Editing a nanobody against a TRAM domain-containing protein

The target is a TRAM domain-containing protein from a Dehalococcoidia bacterium, possibly a single domain of it, and the binder is a 122-residue nanobody. The structures and binding effects described here all come from computation, not from experiment.

Target sequence: MEAILAAAEPYEIHGTRFFRIAWVTADDPDKVSQGRVAREGMYANPQPGDRVEIRVLLGVIDSVTKVEPAKDV

Starting nanobody: QVQLVESGGGLVQAGGSLRLSCAASGSTSSINAMGWYRQAPGKQRELVAVIPRSGFTFYADSVEGRSTISSDNAKNTVYLQLSSLKPEDTAVYYCNALVVPRRPGLPGENYWGQGTQVTVSS

Backbone model:
């Protein structure tokens, strides 16, 4: 799903490294959703406002990738 | 267009408290979330807290239990209460507002304040 990243913070639970992330979607931008993704599934240097693709498998966030703007507009 | 003005920073002794304020003006009804970030000398800017229009507040681990973010919608103002301050909390604190465009495929728009200095002495 496409989303706008509202926050991302690295953290660790019992030696397992994650990002806690918050995001919004354009269809309900006043509702912030949150979840976590393994650090291996997160891109480098996440910033608020980044346009992202969130891949969910079996109800779990599998990966978050930054969607880059078109090179030539 | 959104303008943000921070206040409440200053010099404080370790163990002390400060309340930071961020007043928003302009197209404030379009704001989806507000938050606080900080940047210490020689470090990258890092998250402190985010308060969305709806949903739960979001805190960085480094300040969890020592900070509270809140809002006063009547005044378009967001507050960050910092307590049990440590020298490592010394930084410039920036207010942020996130506006998510209604058109899909566009990135979020970030608005930043000028920053307010917090200095914690030992």
């Amino acid at each position: 799903m496409e989303a706008i990243l509202a926050a991302a913070e690295p953290y660790e639970i019992h030696g397992t490294r994650f990002f806690r992330i918050a995001w919004v979607t354009a269809d309900d931008p006043d509702k912030v959703s949150q979840g976590r993704v393994a650090r291996e599934g997160m891109y480098a240097n996440p910033q608020p406002g980044d346009r992202v693709e969130i891949r969910v498998l079996l109800g779990v966030i599998d990966s978050v990738t930054k969607v880059e703007p078109a090179k030539d507009v | 267009q959104v303008q943000l003005v921070e206040s409440g920073g200053g010099l404080v002794q370790a163990g002390g408290s400060l309340r930071l304020s961020c007043a928003a003006s302009g197209s404030t009804s379009s704001i989806n979330a507000m938050g606080w970030y900080r940047q210490a000398p020689g470090k990258q800017r890092e998250l402190v807290a985010v308060i969305p229009r709806s949903g739960f507040t979001f805190y960085a681990d480094s300040v969890e239990g020592r900070s509270t973010i809140s809002s006063d919608n009547a005044k378009n103002t967001v507050y960050l209460q910092l307590s049990s301050l440590k020298p490592e909390d010394t930084a410039v604190y920036y207010c942020n507002a996130l506006v998510v465009p209604r058109r899909p495929g566009l990135p979020g728009e970030n608005y930043w304040g000028q920053g307010t200095q917090v200095t914690v002495s030992s």

Residues are numbered sequentially along each chain, not by an antibody scheme. The site combines nonpolar strand residues of the target, including I4, A6, A7, A22 and V24, with loop residues such as P29, D30, V32 and P48, and charged side chains at E9, R20 and R51. The nanobody meets it with all three CDR loops and some framework.

Edits always refer to the nanobody. Each variant is built from and compared with the template, the best design so far, which at first is the starting sequence.

1. R102W+N110D gives a predicted loss. In the template's CDR3, R102 grazes target A26, while N110 rests on target P48 and hydrogen-bonds to its backbone. Aspartate cannot donate a hydrogen bond as asparagine can, but the variant has no reliable pose, so neither edit can be singled out.

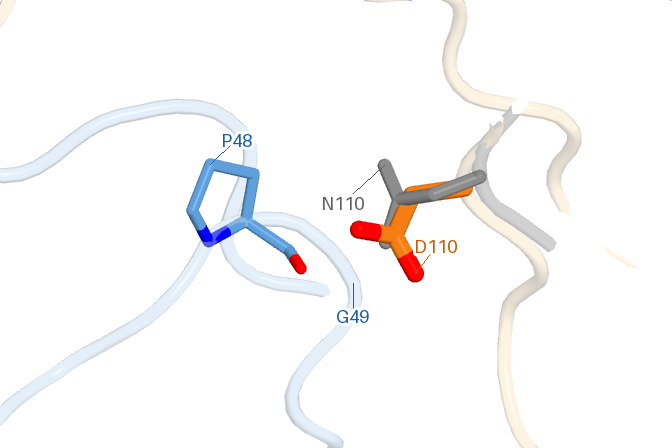
N110D beside target P48 and G49, with the old side chain in gray, the new one in orange and target residues in blue. Only one of the repeated predictions is pictured each time, with dashes for its possible hydrogen bonds; some don't hold up in repeat predictions, and the text doesn't count them.

2. I31H leaves predicted binding about the same. Neither side chain at this CDR1 position keeps a steady contact with the target, which probably explains the tolerance. The template keeps I31.

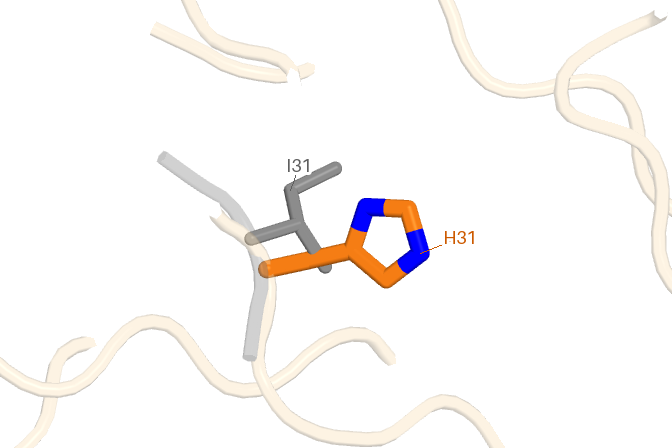
I31H, with no target residue near enough to draw.

3. L98I+L106S lowers predicted affinity. Both leucines are in CDR3: L98 lies against target I4 and A6, and L106 brushes target I4 and R51. Branching closer to the backbone at 98 or losing nonpolar bulk at 106 could matter, but the pose is too uncertain to tell.

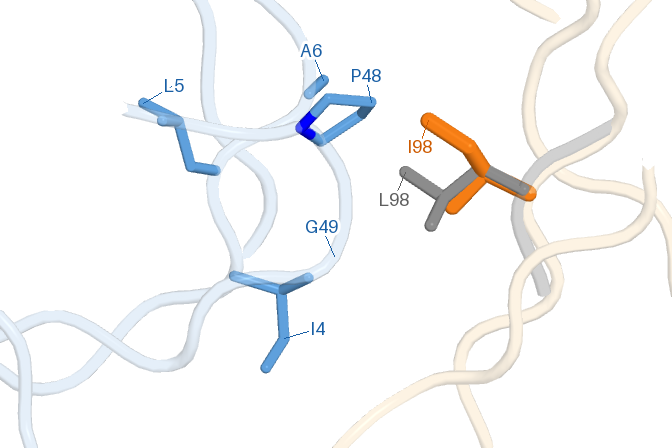
L98I with target I4, A6 and P48, the variant overlaid on the earlier design's pose.

4. P52F brings a large predicted gain. In CDR2, proline touches only target V32, whereas phenylalanine also reaches A6. Elsewhere, binder F56 settles against target V32 and Q34, and binder L47 against target A7, although binder N32 and S54 lose hydrogen bonds to the target backbone. The ring appears to fill space over a nonpolar patch and reseat its neighbors. This variant becomes the template.

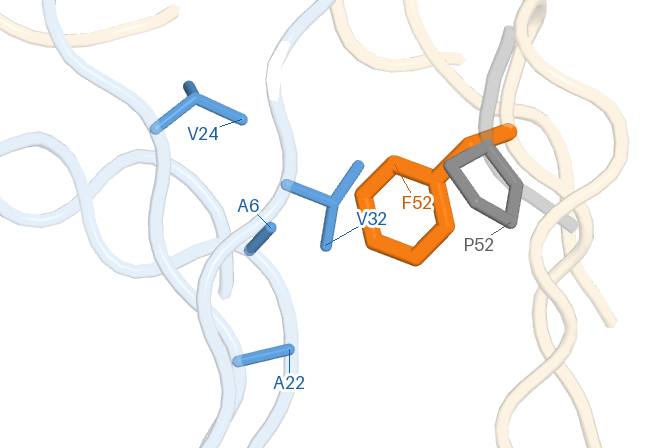
P52F among target A6, A22, V24 and V32.

5. With N32F+N110F, the modelled interface deteriorates sharply. The rings still touch target P29 and P48, respectively, but cannot make the asparagines' hydrogen bonds to target D30 and the P48 backbone. Binder Y37, L47 and R53 also lose packing. The added bulk may disturb the fit, though either edit could be responsible.

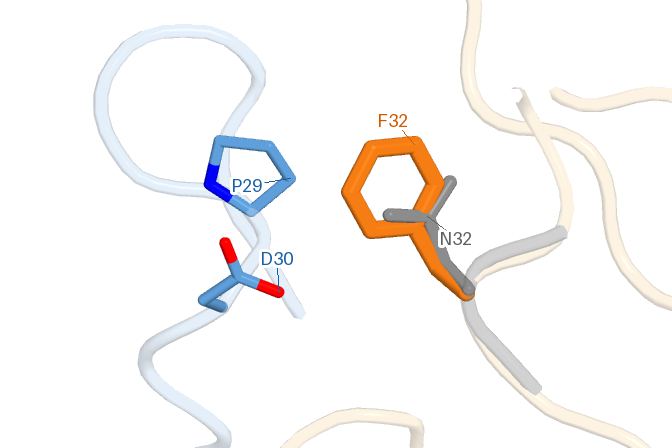
N32F next to target P29 and D30.

6. F58E makes predicted binding much weaker. In CDR2, F58 spreads across target A7, E9, R20, I21 and A22, while glutamate retains only R20. Binder N32, L47 and R53 lose packing too. A nearby arginine might seem to invite an acid, but the broad nonpolar face of the ring evidently matters more.

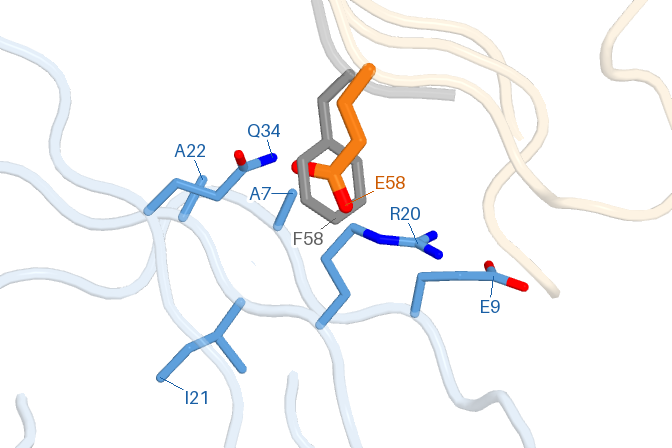
F58E facing target A7, E9, R20, I21 and A22.

7. F52Y produces a large predicted loss. Tyrosine touches target A6 and V32 just as phenylalanine does, and only the packing of binder N32 on target P29 disappears. The contacts hardly explain so large a drop. One possibility is that the added hydroxyl is crowded or left without a partner in nonpolar surroundings.

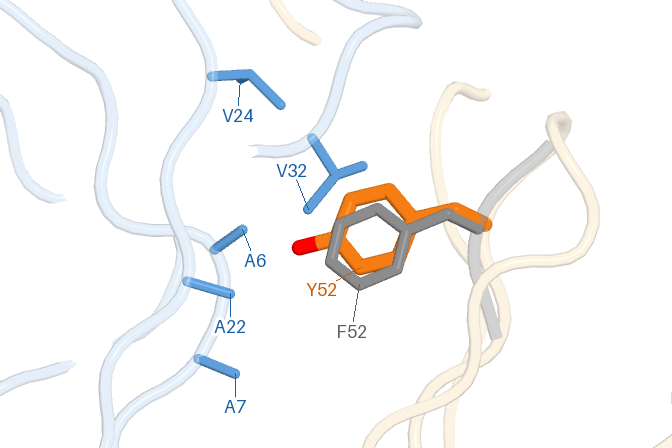
F52Y near target A6, A7, A22, V24 and V32.

8. Predicted affinity is essentially unchanged by E109K. This CDR3 residue has no lasting target contact with either charge, so the reversal seems to go unfelt. The template stays as it is.

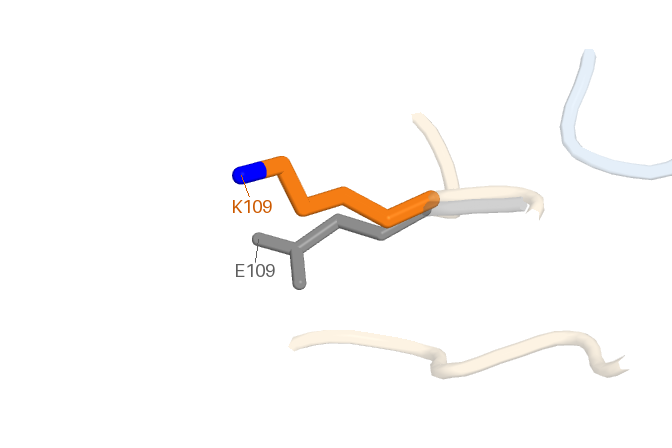
E109K, with no target residue within drawing range.

9. F58T weakens predicted binding. Small, polar threonine holds none of the ring's contacts on the target strands around A7 and R20. Binder N32 also loses its hydrogen bond to target D30, and binder Y37 and R53 lose packing. As with glutamate, removing the ring appears to loosen distant parts of the interface.

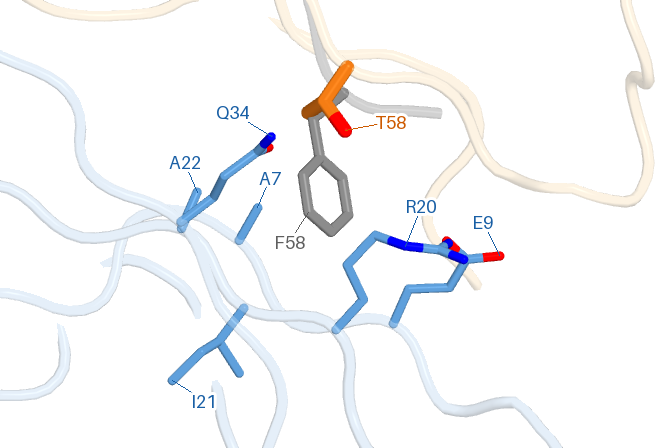
F58T opposite target A7, R20, I21 and A22.

10. L106R+E109K has a roughly neutral predicted effect. Arginine skims target I4 and R51 as leucine does, and position 109 stays out of contact. Binder R102 gains a hydrogen bond to the backbone of target D27, with no net benefit. These peripheral CDR3 positions seem to tolerate positive charge, but the template is kept.

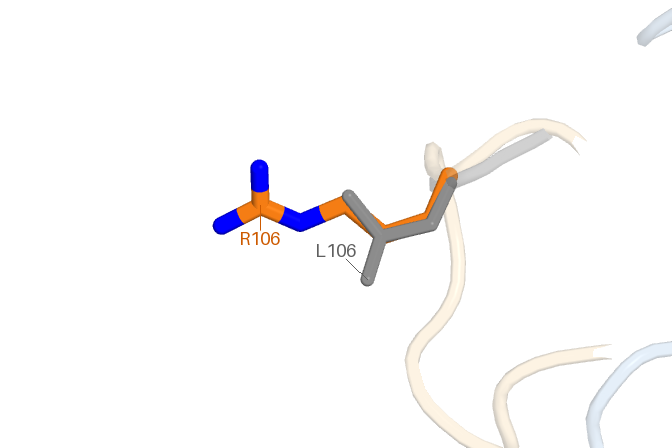
L106R, with no target residue close enough to appear.

11. For R53K+L98I, predicted affinity is lower. In CDR2, R53 packs against target D30 and forms a salt bridge with it; lysine has the same charge but scarcely reaches D30. I98 keeps target A6 and adds P48, while binder N32 loses its hold on target P29 and D30. The missing salt bridge is a plausible cause, but L98I also appears in variant 3's predicted loss and may contribute.

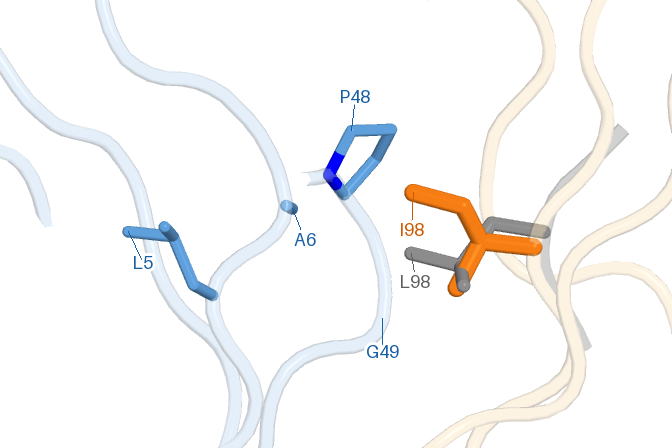
L98I among target L5, A6, P48 and G49.

12. The modelled interface deteriorates with V100T. Threonine is nearly the shape of valine and touches the same target residues from CDR3: I4, V24 and P29. However, it puts a hydroxyl into a nonpolar cluster, a likely cost. Binder N32 and R53 also lose contacts with the target's P29–D30 loop.

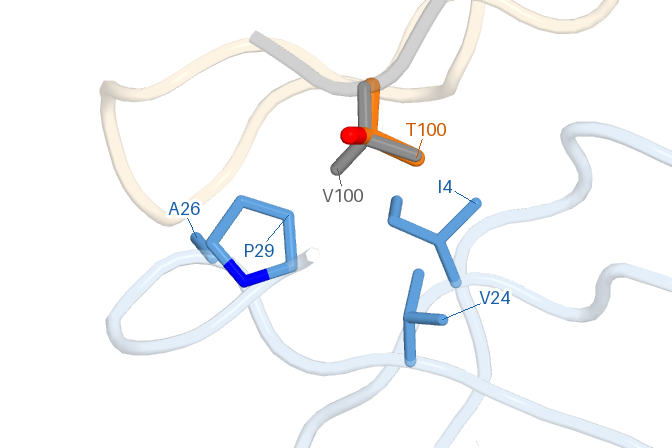
V100T surrounded by target I4, V24, A26 and P29.

13. F56Y+F58L results in a predicted loss. In CDR2, Y56 keeps the packing on target V32 and Q34 and adds a hydrogen bond to Q34. L58, though nonpolar, retains only target R20, and binder L47 leaves target A7. Given the other edits at 58, the missing ring is the likelier cause, but F56Y is not tested alone.

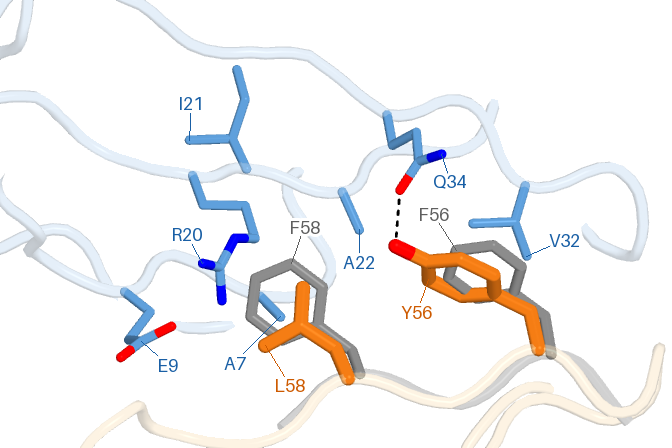
F56Y+F58L with target A7, R20, A22, V32 and Q34.

14. Predicted binding is weaker with V50N+F56I. In CDR2, N50 trades valine's faint touch on target A7 for a hydrogen bond to the backbone of target A6. I56 keeps target V32 but misses Q34, and binder L47 loses target A7. The new bond apparently fails to offset the lost packing, though the two edits cannot be separated.

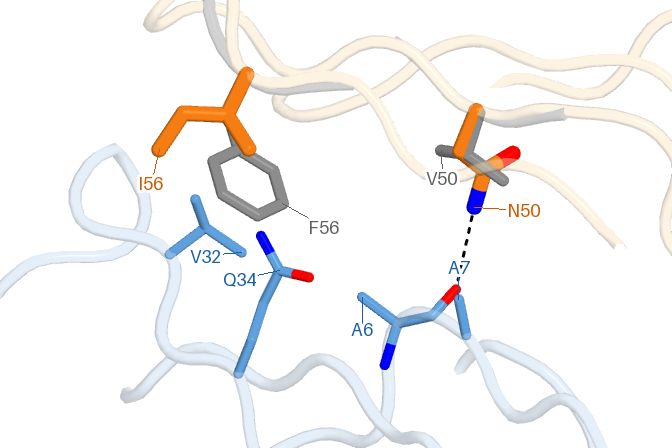
V50N+F56I beside target A6, A7, V32 and Q34.

15. E109K+N110A yields a predicted gain. K109 remains out of contact. A110 gives up asparagine's hydrogen bond and only grazes target P48, while binder W112 now packs on that proline and binder N32 slips off target P29. Since E109K alone is neutral in variant 8, N110A is the likelier source, perhaps because a small side chain lets the tryptophan approach. Both edits enter the template.

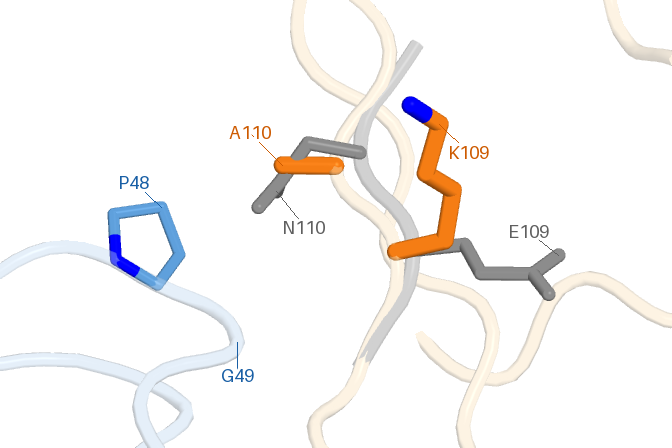
E109K+N110A, shown with target P48 and G49.

16. N96W lowers predicted affinity. At the base of CDR3, tryptophan turns a glancing contact with target P48 into real packing, and binder N32 regains target P29, but binder L47 loses target A7. So large a ring may shift the fit in an area that binder Y37 and W112 already occupy.

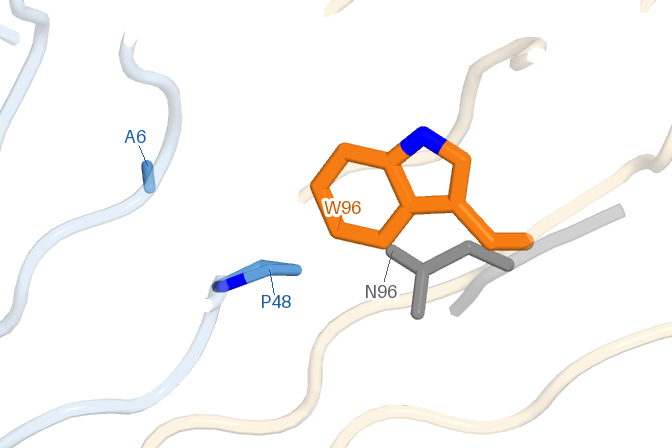
N96W near target A6 and P48.

17. Under N32L+P107M, the modelled interface deteriorates. L32 exchanges the hydrogen bond to target D30 for packing on target V24. In CDR3, M107 stays marginal, like the proline it replaces, brushing target I4, R51 and P69. The lost bond would fit variant 5, but removing proline could also loosen the loop.

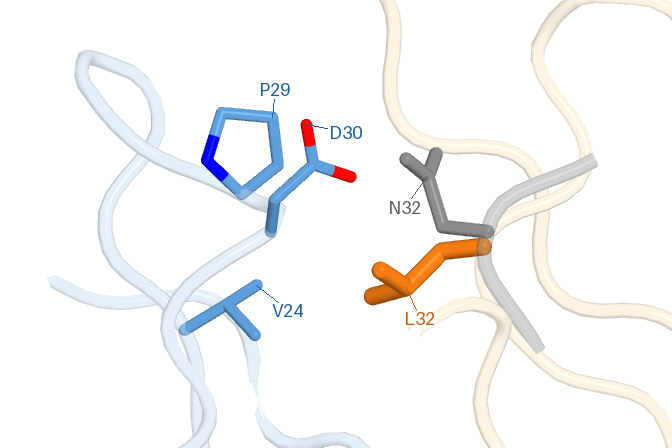
N32L with target V24, P29 and D30.

18. F56G gives a predicted loss. With no side chain, glycine abandons target V32 and Q34. Binder F58 picks up Q34, binder F52 shifts from target A6 to A22, and binder N32 bonds to the backbone of target P29. These adjustments seemingly cannot replace the ring, and glycine may also make CDR2 more flexible.

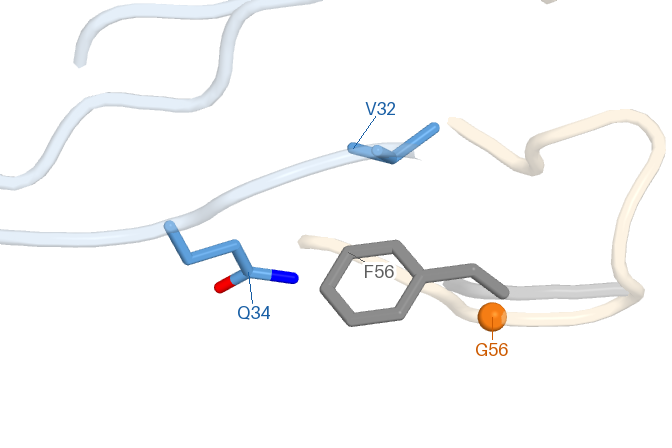
F56G opposite target V32 and Q34.

The best design overall is variant 15, carrying P52F+E109K+N110A. Its predicted binding is much stronger than that of the starting nanobody, and its interface is modelled with confidence.

Final nanobody: QVQLVESGGGLVQAGGSLRLSCAASGSTSSINAMGWYRQAPGKQRELVAVIFRSGFTFYADSVEGRSTISSDNAKNTVYLQLSSLKPEDTAVYYCNALVVPRRPGLPGKAYWGQGTQVTVSS

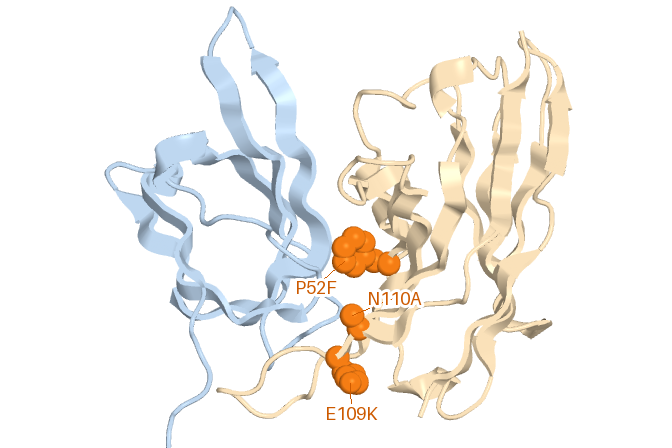
The final complex, with the target in pale blue, the binder in pale orange and the side chains that differ from the start as orange spheres.

For this target, the predictions favor aromatic rings in CDR2 laid across the small nonpolar side chains of the site. Binder position 52 does best with phenylalanine, over target A6 and V32. Position 58 needs its ring across target A7 and R20 to A22, and position 56 favors a ring spanning target V32 and Q34. In CDR3, nonpolar V100 suits target I4, V24 and P29, and L98 is worth keeping on target A6.

Polar contacts frame this core. Binder N32 and R53 engage target D30, and the designs that keep them fare best, although neither is edited alone. The binder's backbone supplies further hydrogen bonds, from Y59, D61, G105 and G108 to target R20, E9, R51 and G49, respectively. Near target P48, the models favor a small residue at 110, with framework Y37 and W112 doing the packing.

The predictions argue against a hydroxyl at binder position 52 or 100, removal of the ring at 56 or 58, and tryptophan at 96. Positions 31, 106 and 109 accept the histidine, arginine and lysine tried there, but show no predicted benefit of their own.